Client: The target is the PqqD family protein of the HPr-rel-A system from Sphingobium subterraneum: MTHYRPAGKDALVVRSLDGFTLLYHRPSGQTHLVASPVPEIIQVLQKVDADISTLYEVLAHDFDLGDRAEAIAELTHHVDALVALGLIRPA

The starting minibinder is: GSYEVNLFGIGEDEEIARKIAEKIKENKPEILKSENRVDKLKEVLREVFKELEDKNLKIESMNVGEIADIFSIRIKVVKKN

Here is the predicted structure of the unmutated complex.
Amino acid sequence: MTHYRPAGKDALVVRSLDGFTLLYHRPSGQTHLVASPVPEIIQVLQKVDADISTLYEVLAHDFDLGDRAEAIAELTHHVDALVALGLIRPA
Amino acid sequence: GSYEVNLFGIGEDEEIARKIAEKIKENKPEILKSENRVDKLKEVLREVFKELEDKNLKIESMNVGEIADIFSIRIKVVKKN
Repeated sequence: MTHYRPAGKDALVVRSLDGFTLLYHRPSGQTHLVASPVPEIIQVLQKVDADISTLYEVLAHDFDLGDRAEAIAELTHHVDALVALGLIRPA
Repeated sequence: GSYEVNLFGIGEDEEIARKIAEKIKENKPEILKSENRVDKLKEVLREVFKELEDKNLKIESMNVGEIADIFSIRIKVVKKN
């Protein structure tokens, strides 16, 4: 199982906008606007390295993610996008 | 001359970044439920700069992309004479 972690210590600066979140990625100078579950994924990975199954378990405590298989596919899609943008990396 | 706006408000762009953040918050439901979320976000952002026209700032280019609920935004502005 692939585990993920933030791409660098202190690389992301975060500002909440009441449901949207702004992310500033210091190394690239890029700003991203993100919606759930992306901020929540980042928050988990800032505390622990986690695989997709663990992300699902943690997020399901606070959110109705619906069908588990569909939720895992959606989380995988979000994680893959974050990796492609350089915001998180495989551990 | 022209320059890229820092949407996080770092540097001299704090007022612009604040206005953008406020407008995004006001339009959050409409952005999230839109059939074309990128186009709706662009529309919201253009409204901010209409409100800033009296400050001699105009959008030179705006690039917005989306993948998996992540919007990547770049805005260049030019200061009018």

Consultant: Every structure and outcome here is a computed prediction, with nothing measured by experiment.

Client: For the first step, should I expect A21→K, I24→M, I67→L and A68→G to boost binding?

Consultant: No, expect a decline. K21 brings a positive charge near the target's R15, M24 loses the target's F20, and G68 keeps its backbone hydrogen bond to the target's H78 but stops resting against H77 and H78. L67 still meets the target's A81. Repulsion and lost packing may both contribute, so the starting design remains the template.

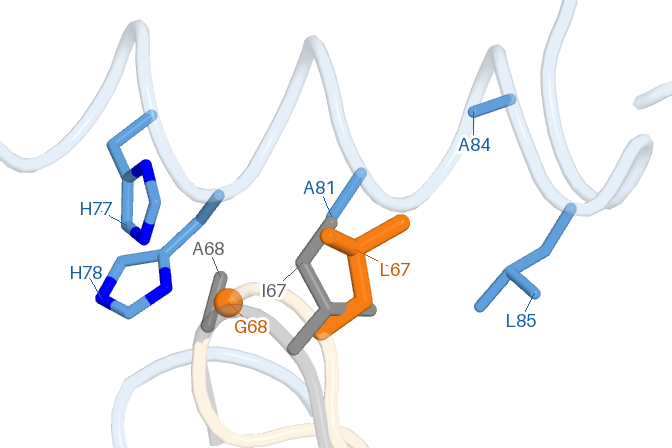
A68→G and I67→L near the target's H77, H78 and A81, with old side chains gray, new ones orange and target residues blue. Each close-up shows one of several predicted models, with close polar atoms joined by dashes; the text counts only contacts that most of the models share.

Client: Could L7→I, I10→L, P29→E and V78→K give the binder a tighter hold?

Consultant: Yes, a tighter hold is predicted, and this becomes the template. Positions 7 and 10 keep their contacts with the target's T31 and Y24 respectively, while 29 and 78 make no lasting contact. The binder's K28 gains a hydrogen bond to the target's D18 backbone, and the binder's D69 now nestles against the target's A35. The fit may be subtly better, but no single mutation can take the credit.

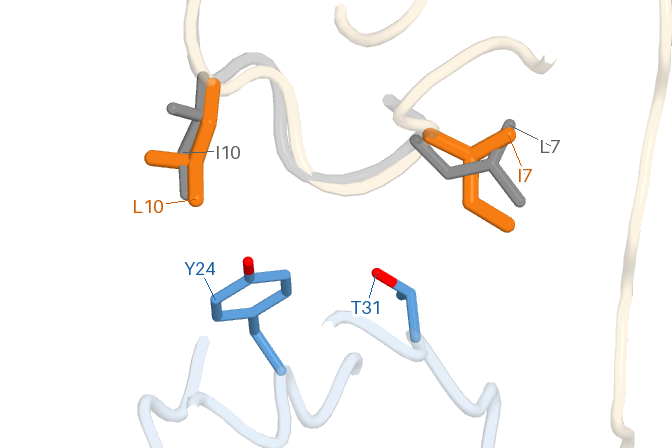
L7→I and I10→L beside the target's Y24 and T31.

Client: With L32→I, I70→P and I73→L, would you call the binder stronger or weaker?

Consultant: Much weaker in the prediction, with no reliable placement on the target. In the template, I70 fills a largely hydrophobic pocket formed by the target's H32, V34, V38, A81, L82 and L85, while L32 and I73 touch the target's F20 and L33 respectively. Proline could both underfill that pocket and distort the binder's strand.

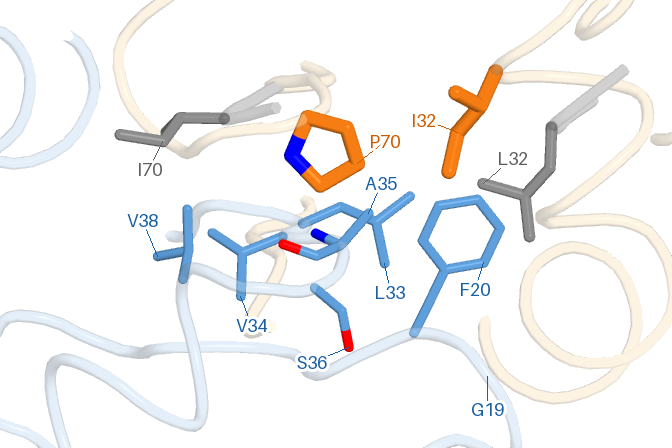
I70→P and L32→I overlaid on the template's pose, near the target's F20, V34 and V38.

Client: How would you categorise I24→L, K25→R, L32→Y and A68→G for affinity?

Consultant: As affinity-reducing, by prediction. L24 preserves the old contacts, but R25 only grazes the target's L17, and Y32 leaves the target's F20, as does the binder's I31. G68 gains a backbone hydrogen bond to the target's H78 but lacks the methyl group that lay against that helix. Thinner nonpolar contact is a plausible cause.

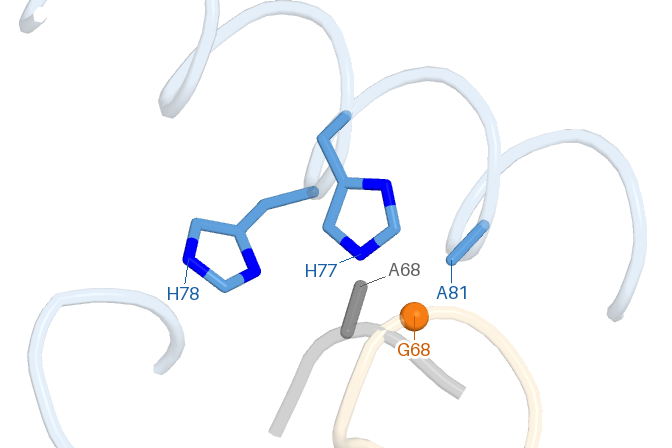
A68→G beside the target's H77, H78 and A81.

Client: Should I expect a boost from N6→D, L10→F and L41→Y?

Consultant: No, expect a steep decline. F10 gives up the target's Y24 and merely brushes V13 and R15, Y41 loses the target's L33, and position 6 loses an already faint contact. The binder's first helix also sheds contacts with the target's L17, D18 and F20. The aromatic rings may be too bulky where leucines fit.

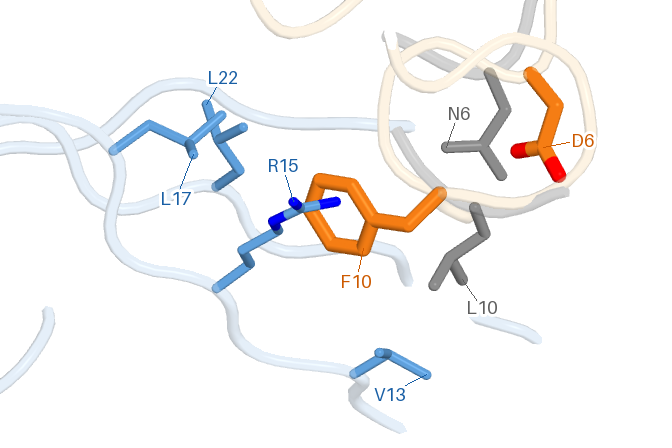
L10→F and N6→D near the target's V13, R15 and L17, with the old binder overlaid on the new pose.

Client: Could V5→F, L10→I and A21→L tighten the hold?

Consultant: No, the modelled hold is looser. F5 stays clear of the target, I10 keeps the target's Y24, and L21 reaches the target's L22 as well as L17. The only loss is between the binder's F8 and the target's T31, so the contacts don't readily explain the decline.

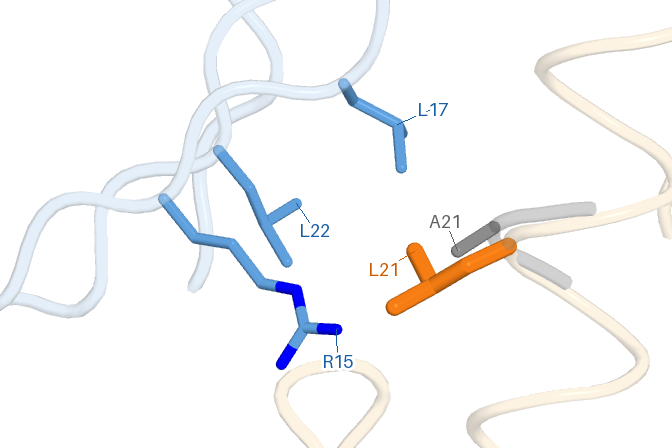
A21→L beside the target's R15, L17 and L22.

Client: Would S34→A, G65→E and K80→E make a stronger or weaker binder?

Consultant: Stronger, according to the prediction, and this is the new template. None of these positions has a persistent target contact before or after, so the interface offers no explanation. Glutamate suits a strand better than glycine does, and the binder's net charge becomes more negative, but either effect is only a possibility.

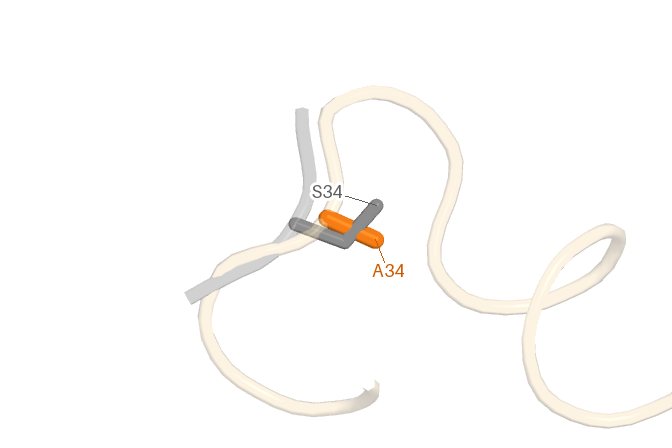
S34→A on the binder, with no target residue close enough to show.

Client: Are L10→A, K28→F, I31→V and A68→V affinity-enhancing, reducing or neutral?

Consultant: Strongly affinity-reducing in the model. The shorter A10 and V31 no longer reach the target's Y24 and F20 respectively. F28 still meets the target's F20 but loses the hydrogen bond to its D18 backbone, which phenylalanine's side chain cannot make. V68 adds contact with the target's A81, yet the losses seem to outweigh it.

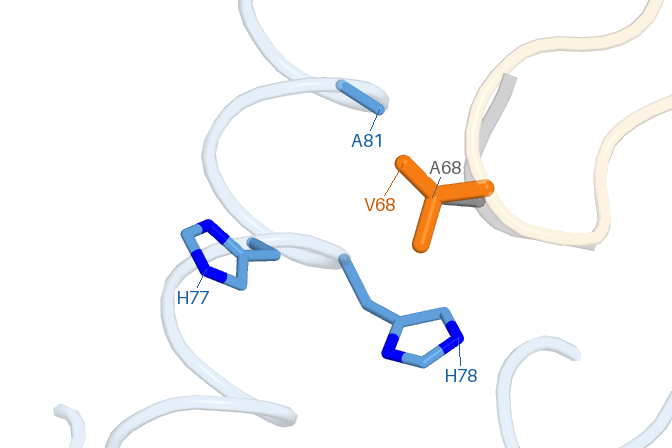
A68→V against the target's H77, H78 and A81.

Client: Should I expect I7→E, K25→R and K28→S to improve binding?

Consultant: No, a decline is likely. E7 shifts from the target's T31 to Y24. R25 gains a salt bridge with the target's D18 and a hydrogen bond to its S16 backbone, but sits near its like-charged R15. S28 loses the bond to the target's D18 backbone, and the binder's F8 loses its backbone bond to the target's R15. The new polar contacts apparently fail to compensate.

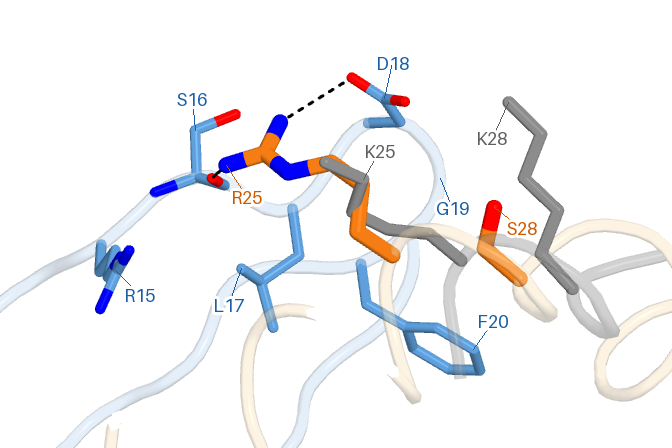
K28→S and K25→R along the target's R15, S16, L17, D18, G19 and F20.

Client: Could K25→E, I70→T, F71→Y and R74→E give a firmer grip?

Consultant: No, the predicted grip is far looser, and the binder's position is uncertain. Judging from the template, T70 would put a smaller, polar side chain in the hydrophobic pocket, and E25 an acid near the target's D18. The contacts of F71 with the target's L33 and of R74 with the target's Q30 could suffer too.

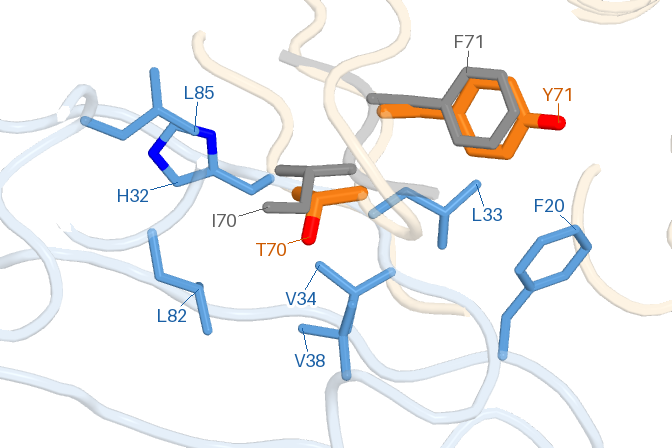
I70→T and F71→Y overlaid on the template's pose, near the target's H32, L33, V34 and L82.

Client: If N6→L, I7→L and F8→W were made, would the binder be stronger or weaker?

Consultant: Far weaker, as computed. In the template, F8 nestles among the target's V13, V14, R15, L22, L23, Y24 and T31, with a backbone hydrogen bond to R15. W8 retains only V13 and Y24, suggesting that its larger ring doesn't fit. L7 keeps the target's T31 and adds L22, while L6 makes no lasting contact.

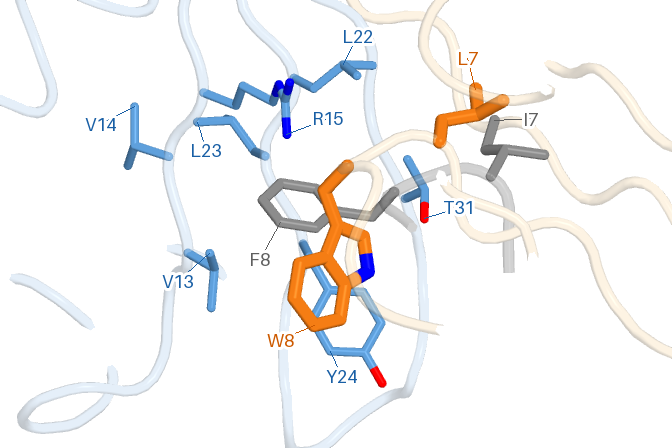
F8→W and I7→L among the target's V13, R15, L22, Y24 and T31.

Client: Which affinity category fits I7→T, L41→M and D69→L?

Consultant: Affinity-reducing, with a large predicted drop. L69 preserves the backbone pairing with the target's A35 but loses aspartate's hydrogen bond to the target's H78. T7 only skims the target's T31, and M41 hardly reaches the target's L33. Losing a polar link along with nonpolar contact could account for it.

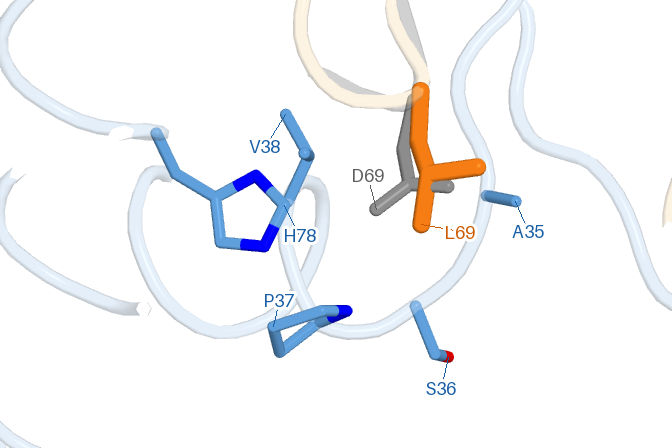
D69→L beside the target's A35, P37 and H78.

Client: Should I expect I24→V, K25→I and R74→K to boost binding?

Consultant: No, expect a sharp fall. V24 keeps the target's F20 but loses L33, which the binder's L41 also leaves. I25 still touches the target's L17, and K74 trades contact with the target's Q30 for a hydrogen bond to its S28 backbone. The binder's K28 also loses its bond to the target's D18. Poorer cover of the target's L33 may be part of the cost.

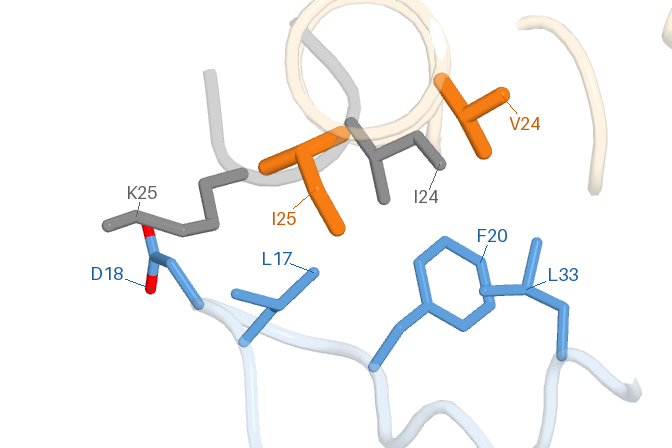
I24→V and K25→I near the target's L17, D18, F20 and L33.

Client: Could N6→D, L41→F, D69→S and I70→M produce a tighter hold?

Consultant: No, a much looser one is predicted. S69 loses both the backbone pairing with the target's A35 and the hydrogen bond to its H78. M70 stays in the pocket but misses the target's H32. F41 keeps the target's L33, and D6 has no stable contact. The binder's strand seems less well anchored as a result.

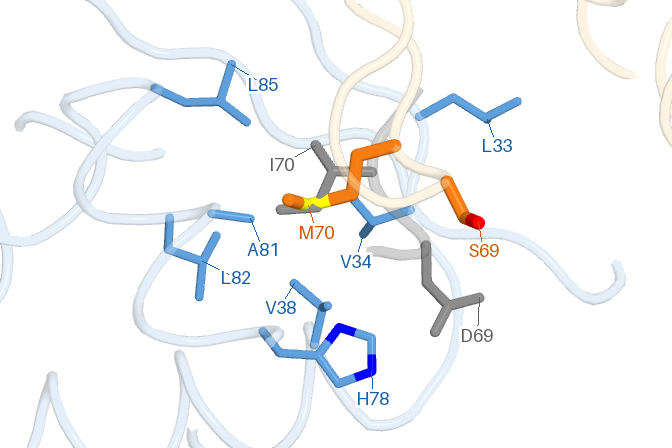
I70→M and D69→S near the target's V34, V38, H78, L82 and L85.

Client: Would you call the binder stronger or weaker with I7→N, I24→V, L32→Q and I70→H?

Consultant: Much weaker by prediction, and no trustworthy binding arrangement emerges. N7, Q32 and H70 put polar groups where the template has aliphatic ones, against the target's T31, F20 and hydrophobic pocket respectively, while V24 shortens another nonpolar contact. Burying polar groups without partners is costly, which may be the trouble here.

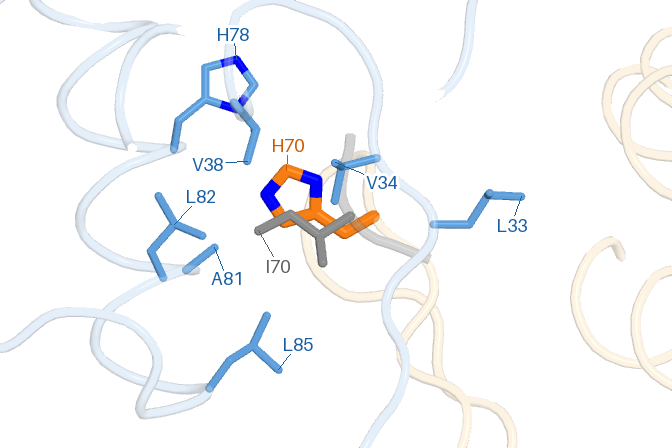
I70→H near the target's V34, V38, A81, L82 and L85.

Client: How would you categorise L10→P, A21→T, F71→M and I73→M?

Consultant: As markedly affinity-reducing in the prediction. T21 keeps the target's L17, and M71 and M73 keep their backbone bonds to the target's L33 and T31 respectively. However, P10 loses the target's Y24, and the binder's F8 loses its bond to the target's R15 and its contacts with L23 and T31. Proline may reshape the loop that positions F8.

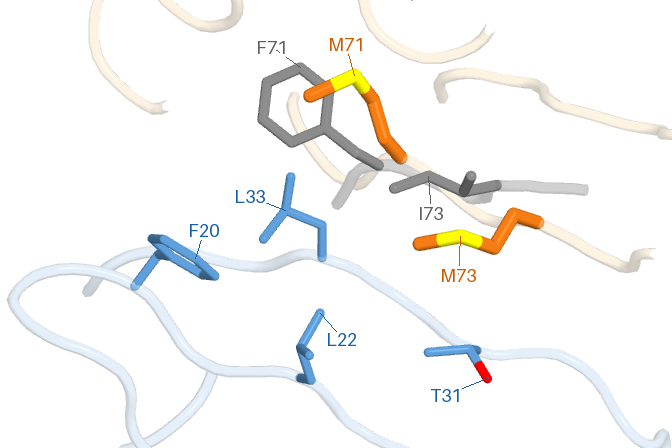
F71→M and I73→M near the target's F20, L22, T31 and L33.

Client: Which design comes out best overall?

Consultant: The template from step seven, carrying L7→I, I10→L, P29→E, S34→A, G65→E, V78→K and K80→E. It is predicted to bind far better than the start, with a confidently modelled interface. Its sequence is: GSYEVNIFGLGEDEEIARKIAEKIKENKEEILKAENRVDKLKEVLREVFKELEDKNLKIESMNVEEIADIFSIRIKVKKEN

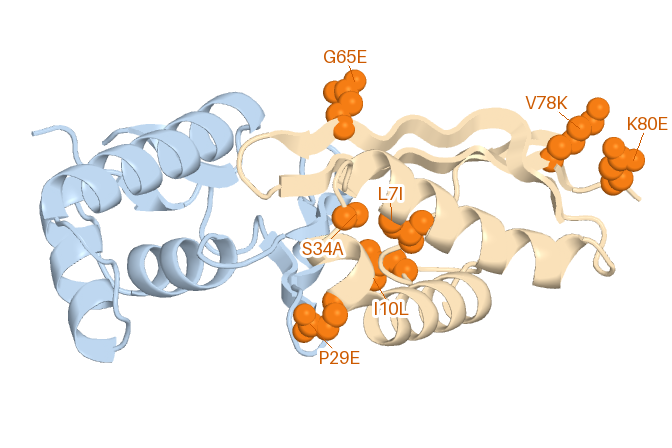
The final complex, with the target pale blue, the binder pale orange and side chains that differ from the start as orange spheres.

Client: What does this target want from a binder?

Consultant: The predictions favor a binder strand whose positions 69, 71 and 73 pair through the backbone with the target's A35, L33 and T31. Along it, they favor isoleucine at 70 for the hydrophobic pocket, aspartate at 69 to hydrogen-bond with the target's H78, and alanine at 68 against that same helix.

In the binder's early loop, they favor phenylalanine at 8, flanked by aliphatic I7 and L10 on the target's T31 and Y24. The binder's A21, I24, K25, I31, L32 and L41 cover the target's nonpolar L17, F20 and L33, while lysine at 28 bonds to the target's D18 backbone.

Mutations always came in groups, so individual blame is inferred. With that caution, the predictions argue against proline or polar residues at 70, tryptophan at 8, aromatics at 10, 32 or 41, shorter side chains at 10, 24 or 31, glycine at 68, and added positive charge near the target's R15. They favor keeping these contacts intact, with conservative swaps around them and bolder changes away from the interface.